# Shaping a nanobody against the sulfur carrier protein ThiS

A phenylalanine near the C-terminal tail is the lone aromatic residue in this site on ThiS, a sulfur carrier protein from Thermodesulfobacteriota. Around it, strands and loops mix aliphatic side chains with charged ones. All structures here are computed, and every gain or loss in binding is a prediction that no experiment has checked.

Target sequence: MQIIVNGREEVLEKSTDILAFLQSKKLEPDAVVVELNGLIIEKKRFSETLLNSRDQVEILRFVGGG

Starting nanobody (VHH): QLQLVESGGGLVQAGGSLRLSCTASGSTKYTGWFRQGPGKEREFVAVISASKGSTYYVDSVKGRFTISRDNAKNTLYLQMNSLKSEDTAVYYCAAIEYFGDEQDYYWGKGTRVTVSS

This is the structural model for those sequences.
């Protein structure tokens, strides 16, 4: 299935939740904000939120400590 | 170049409230607030998305701070309630944009908030 991440297409081979997706990119959940289809998803919901075909995902990385 | 001007900082007693404003010369995908306390690194506070207005807060301010935006005025707000001494910091308005895979931050000069006991 294909999703859009930060404006670029990515292909996912398997059903993937947000937490697993972040892990595949070596991104710490505490260091990012994830917006799925225009809605920011709370970190506690990452593991229960599945990515679907044609989802638009924005990953904002924090600058500095935080 | 995008310009950001903060206002509304000041001295306030613990438990009090204060509202910060940030006027921007343009718009970006995300706008938000960061702060730098005495002897600390600058840290994230809150962000709002330009798309649907979704918000996110650092855990230490959840339930006390509210970020909002008036698109007609290109103005970002931070309503700070139930203030604590640990909220003492210079608060910076930030605008965040993507250029390819990179994120660029635009910063205001900051507005000082001092919370006294």
């Amino acid at each position: 299935m294909q999703i859009i991440v930060n404006g670029r297409e990515e292909v996912l081979e398997k059903s993937t939740d947000i937490l697993a997706f972040l892990q595949s990119k070596k991104l710490e959940p505490d260091a990012v904000v994830v917006e799925l289809n225009g809605l920011i998803i709370e970190k506690k919901r990452f593991s229960e939120t599945l990515l679907n075909s044609r989802d638009q995902v924005e990953i904002l990385r924090f600058v500095g400590g935080g | 170049q995008l310009q950001l001007v903060e206002s509304g900082g000041g001295l306030v007693q613990a438990g009090g409230s204060l509202r910060l404003s940030c006027t921007a010369s343009g718009s970006t995908k995300y706008t938000g607030w960061f702060r730098q306390g005495p002897g600390k690194e600058r840290e994230f506070v809150a962000v709002i998305s330009a798309s649907k207005g979704s918000t996110y807060y650092v855990d230490s301010v959840k339930g006390r701070f509210t970020i909002s935006r008036d698109n007609a005025k290109n103005t970002l707000y931070l309503q700070m309630n139930s203030l604590k001494s640990e909220d003492t910091a210079v608060y910076y308005c930030a605008a965040i944009e993507y250029f390819g895979d990179e994120q660029d931050y635009y910063w205001g000069k900051g507005t000082r908030v001092t919370v006294s006991s």

Residues are numbered sequentially along each chain, not by an antibody scheme. Each step makes a mutation in the binder and compares it with the baseline, the best design so far.

## 1. S51Q

Binder S51, in CDR2, hydrogen-bonds to target E35. What does a longer glutamine do there?

It performs about the same as the baseline in silico and is not kept. Q51 only grazes target E35 and G38, which suggests that the serine's hydrogen bond is dispensable.

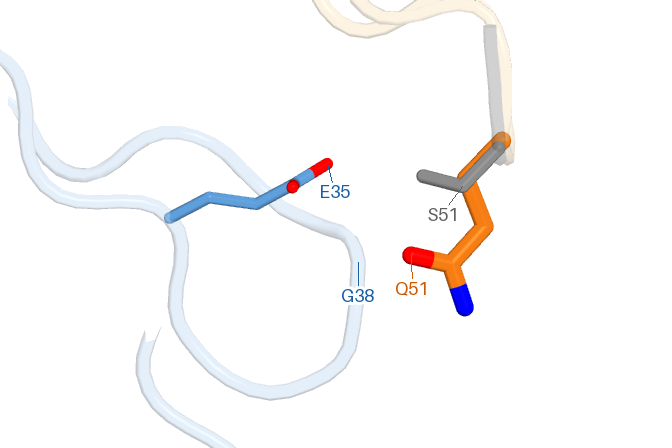
S51Q is shown with the old side chain in gray, the new one in orange, and target E35 and G38 in blue. Throughout, dashed lines are the polar contacts of just the one model drawn; the text goes by what most predictions agree on, which may be fewer bonds.

## 2. Q103Y

In CDR3, Q103 hydrogen-bonds to the backbone of target I59 and R61 and rests against L60 and R61. How does tyrosine compare?

The two are roughly level in silico, so glutamine stays. Y103 bonds to target N6 and the I59 backbone and lies against I59 and R61. Among other shifts, binder K29 loses its salt bridge to target E58, so gains and losses may cancel.

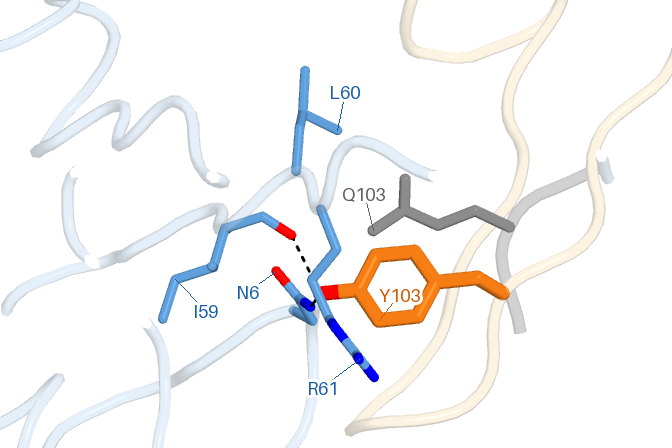
Q103Y is shown with target N6, I59, L60 and R61.

## 3. G100Y

G100 in CDR3 hardly reaches target R8. What happens when it becomes tyrosine?

Predicted binding is essentially unchanged, and glycine remains. The ring settles against target R8 and binder K62 pairs with target E42, but binder D101 loses its salt bridge to R8. This looks like an even trade.

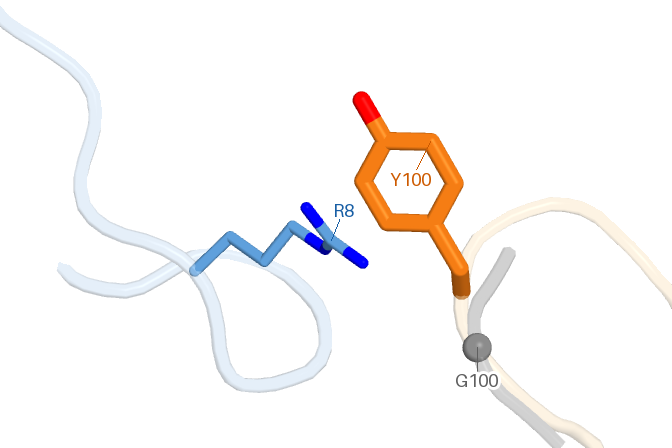
G100Y appears beside target R8.

## 4. T55V

T55, at the end of CDR2, only brushes target I40. Does it matter if valine replaces its hydroxyl with a methyl group?

The variant matches the baseline in silico and is set aside. V55 is just as marginal to the interface, which probably explains the indifference.

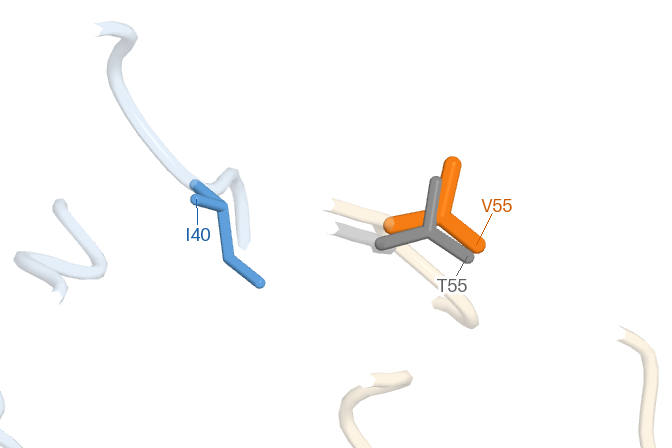
T55V appears beside target I40.

## 5. S49L

S49 in CDR2 hydrogen-bonds to target E35. How does the design respond to leucine?

It underperforms in silico, and serine is retained. The variant cannot be placed reliably on the target, so its contacts are unknown. Plausibly, a bulky side chain with no hydrogen-bonding group fits poorly beside the glutamate.

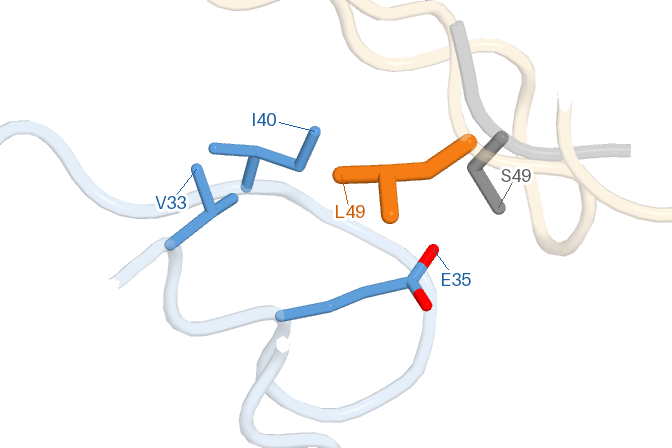
S49L is overlaid on the earlier design's pose, with target V33, E35 and I40.

## 6. Y105M

Y105, late in CDR3, bonds to the backbone of target R61 and leans on V63. What follows a change to methionine?

The computed result is a near tie, leaving the baseline as it is. M105 makes no lasting contact with the target, while binder F34 now meets target F62. The tyrosine's contacts appear replaceable in this setting.

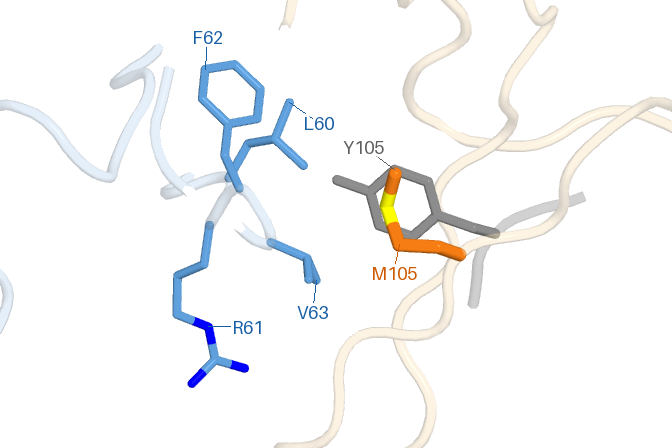
Y105M is shown with target L60, R61, F62 and V63.

## 7. K52S

K52 in CDR2 bonds to the backbone of target N37 and lies against G38. What is the effect of shortening it to serine?

There is little difference in silico, and lysine stays. S52 still touches target G38 and bonds to its backbone and to E35, while binder S51 lets go of E35. The small polar residue seems to substitute new hydrogen bonds for old.

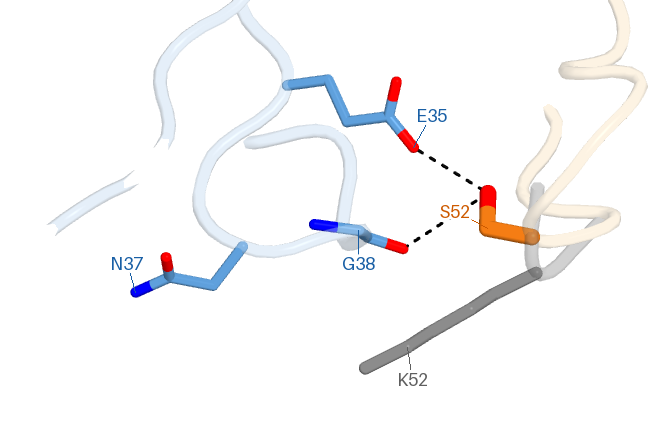
K52S is shown with target E35, N37 and G38.

## 8. Q103R

Binder Q103 runs along target I59, L60 and R61, bonding to their stretch of backbone. How does arginine fare there?

Arginine underperforms the baseline in silico and is dropped. No dependable bound arrangement emerges. Since uncharged tyrosine is tolerated, a positive charge next to target R61 is a likelier cause than size alone.

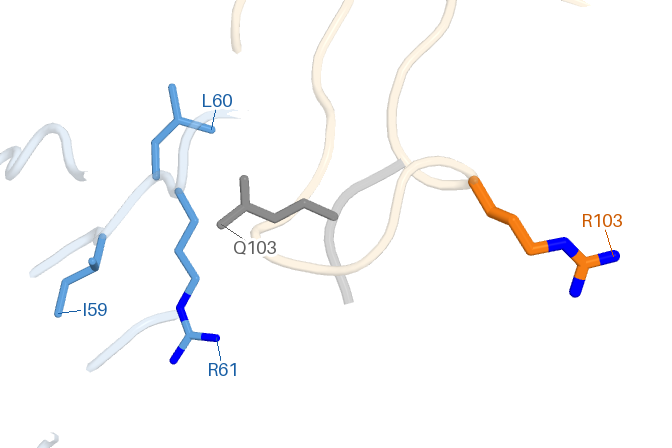
Q103R is overlaid on the earlier design's pose, with target I59, L60 and R61.

## 9. Y30W

Y30 in CDR1 hydrogen-bonds to target E35 and presses against E35 and L60. What does the larger ring system of tryptophan do?

Y30W outperforms in silico and becomes the baseline. W30 gives up the hydrogen bond but covers target V33 and I40 as well as E35 and L60. Binder V47 also reaches L60, and several CDR2 contacts shift. Broader burial of this largely nonpolar patch is the likely benefit.

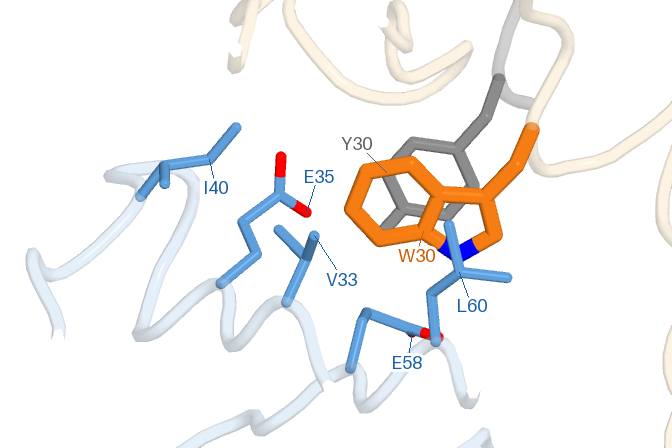
Y30W is shown with target V33, E35, I40, E58 and L60.

## 10. D101F

D101 in CDR3 forms a salt bridge with target R8. What if phenylalanine takes its place?

The design holds level with the new baseline in silico, and the mutation is not adopted. F101 finds target V5, F21, K25 and L27, but the salt bridge disappears, as do hydrogen bonds from binder Y98 and Q103. The new packing may only repay those losses.

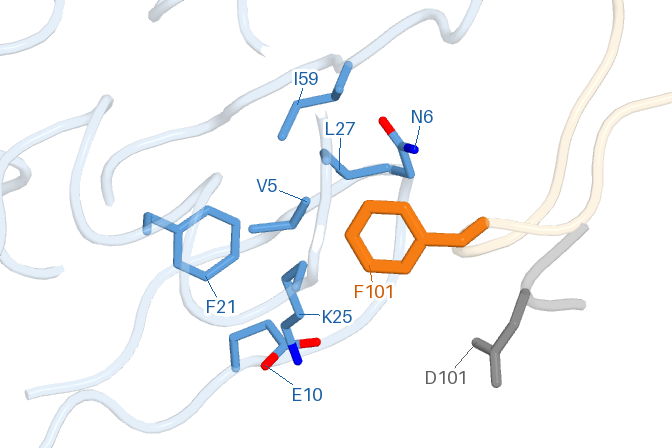
D101F is shown with target residues including V5, F21, K25 and L27.

## 11. D101T

How does small, neutral threonine compare with binder D101 and its salt bridge to target R8?

Again the prediction scarcely moves, and aspartate stays. T101 makes only glancing contact with R8, with nothing gained elsewhere. The salt bridge therefore seems to contribute little, as is common for ion pairs exposed to water.

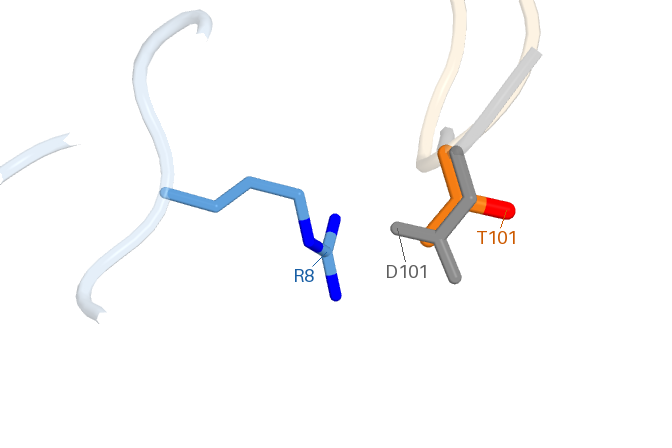
D101T appears beside target R8.

## 12. Y98I

In the current baseline, Y98 of CDR3 hydrogen-bonds to target N6 and E58 and sits against N6. What comes of switching to isoleucine?

The variant outperforms the baseline in silico, so Y98I is carried forward with Y30W. I98 touches target N6 and L60, while binder W30 takes up a hydrogen bond to E58. Binder V47 and I96 ease away from L60. A compact aliphatic group may suit that leucine while leaving E58 available to the tryptophan.

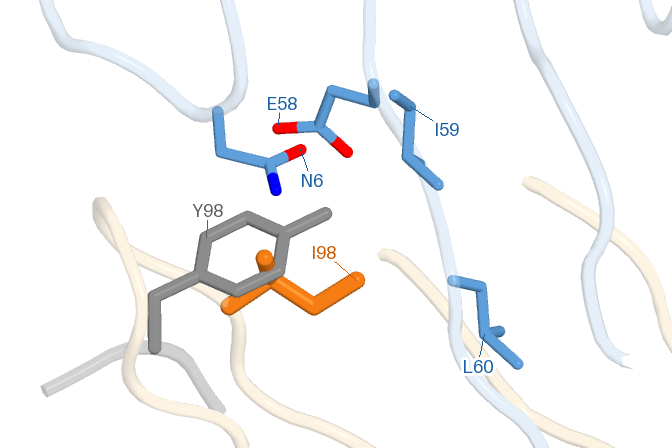
Y98I is shown with target N6, E58, I59 and L60.

## 13. I96D

I96, early in CDR3, now only skims target L60. What does aspartate do at this position?

It underperforms by a wide margin in silico and is discarded. The modelling yields no trustworthy complex. A charge may be costly so near the nonpolar patch, or isoleucine may support the shape of CDR3 despite its faint target contact.

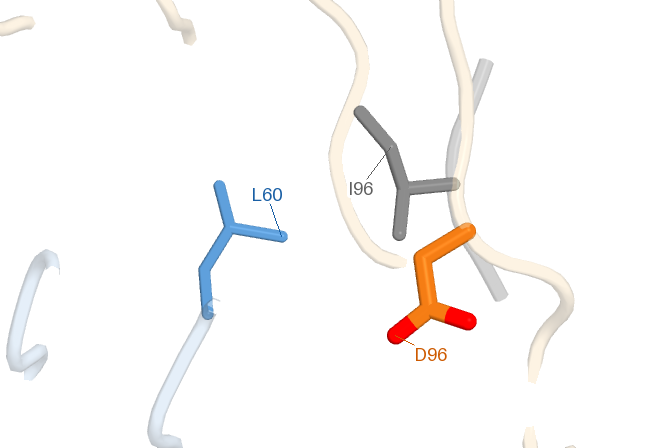
I96D appears beside target L60.

## 14. S54V

S54 in CDR2 nestles against target L39 and I40 and bonds to the I40 backbone. How does valine behave there?

In silico it underperforms, so serine remains. V54 keeps only the packing against I40. Binder W30 and V47 lose target V33, and binder S49 loses its bond to E35. The branched, nonpolar side chain may nudge the loop out of its close fit.

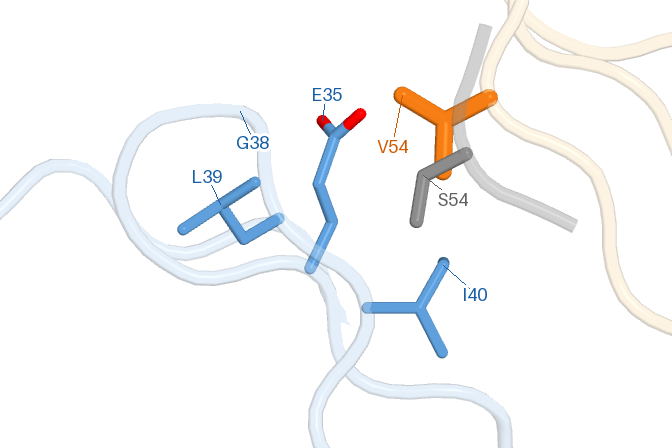
S54V is shown with target E35, G38, L39 and I40.

## 15. Y56G

Y56, just past CDR2, lies on target V33 and I40. What happens when glycine removes the side chain altogether?

Y56G outperforms in silico and joins Y30W and Y98I in the baseline. G56 itself hardly meets I40, but binder F34 gains contact with target F62, binder F44 with V33, and binder I96 with L60. Removing the ring probably lets these other hydrophobic groups settle closer.

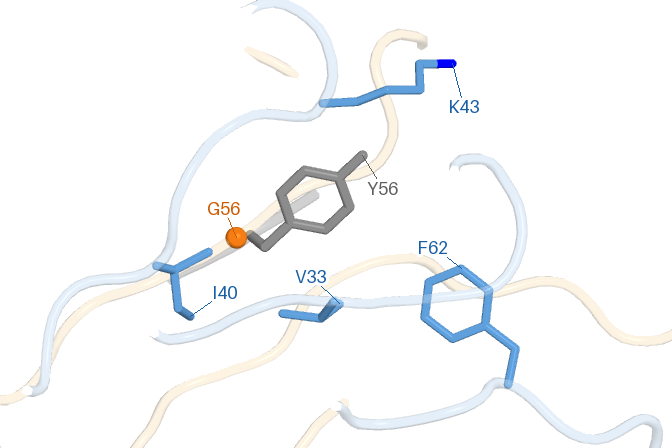
Y56G is shown with target V33, I40, K43 and F62.

## 16. K52T

In this baseline, binder K52 bonds to the backbone of target N37 and touches G38. What difference does threonine make?

The design underperforms severely in silico, and lysine is kept. T52 touches G38 and bonds to its backbone, but binder W30, S49 and S54 lose contacts with target V33, E35 and L39, respectively. Serine is tolerated in step 7, so losing lysine is an incomplete explanation. Threonine's branching may disturb the loop, or this baseline may be less forgiving.

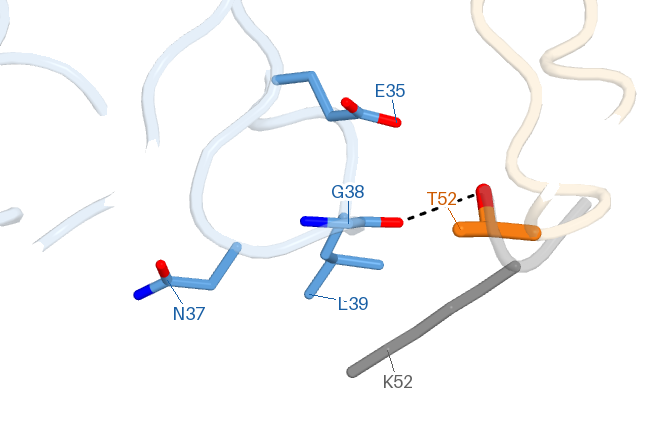
K52T is shown with target E35, N37, G38 and L39.

## 17. Y105N

Binder Y105 still bonds to the backbone of target R61 and covers V63. How does asparagine compare?

Asparagine underperforms in silico and is not carried forward. N105 scarcely reaches V63, although binder W30 gains packing against target E58. Methionine also forfeits the tyrosine's contacts without penalty on an earlier baseline, so those contacts alone do not explain the result. Bulk or nonpolar character may matter here.

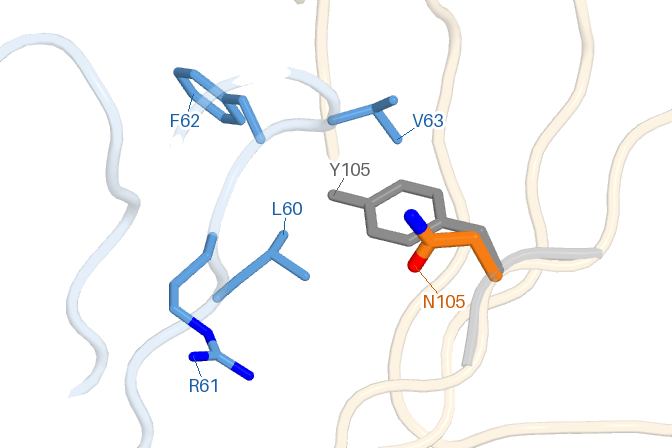
Y105N is shown with target L60, R61, F62 and V63.

## 18. Q103E

Binder Q103 now rests against target R61 and bonds to its backbone. What does glutamate, similar in shape but negatively charged, bring?

It greatly underperforms the baseline in silico, so glutamine stays. E103 preserves those contacts and even adds a salt bridge to R61, so the contacts do not account for the loss. Taken with arginine and tyrosine, the result suggests that either charge is unwelcome, perhaps because it must shed water here.

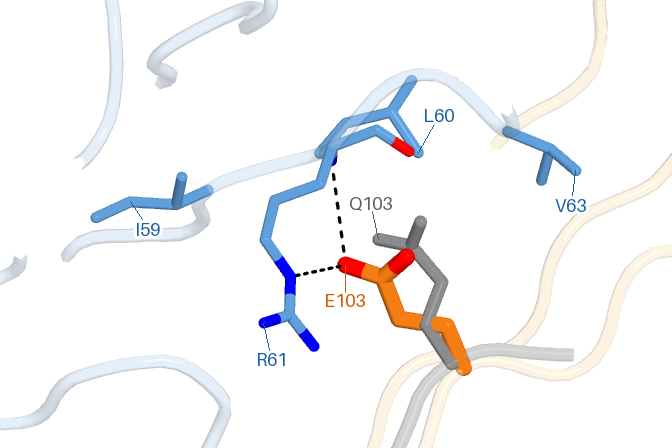
Q103E is shown with target I59, L60, R61 and V63.

## The resulting design

The best design carries Y30W, Y56G and Y98I, and it far outperforms the starting nanobody in silico.

Final sequence: QLQLVESGGGLVQAGGSLRLSCTASGSTKWTGWFRQGPGKEREFVAVISASKGSTGYVDSVKGRFTISRDNAKNTLYLQMNSLKSEDTAVYYCAAIEIFGDEQDYYWGKGTRVTVSS

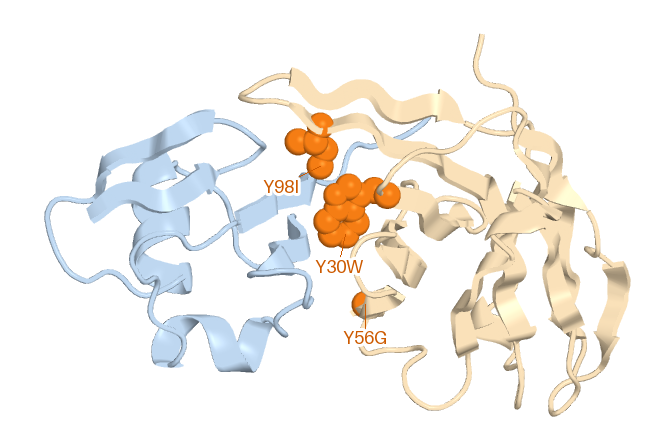
The final complex is shown with the target in pale blue, the binder in pale orange, and the mutated positions Y30W, Y56G and Y98I as orange spheres.

## What ThiS wants from a binder

The predictions favor close nonpolar coverage of target V33, I40, L60 and F62. On the binder, that means a broad tryptophan at 30 and isoleucines at 96 and 98, supported by framework residues F34, F44 and V47. Glycine is preferred to tyrosine at 56, apparently because it makes room for this packing.

Around that core, the models favor small hydrogen-bonding serines at binder 49 and 54, facing target E35 and the I40 backbone. Lysine suits binder 52, where serine is also tolerated in the starting design. Along target R61 and V63, the binder does best with an uncharged hydrogen-bonding residue at 103 and a large side chain such as tyrosine at 105. Binder positions 51, 55, 100 and 101 are indifferent to the mutations tried.

The predictions argue most strongly against acids at binder 96 or 103 and threonine at 52. They also disfavor arginine at 103, asparagine at 105, and branched nonpolar replacements for the serines at 49 and 54.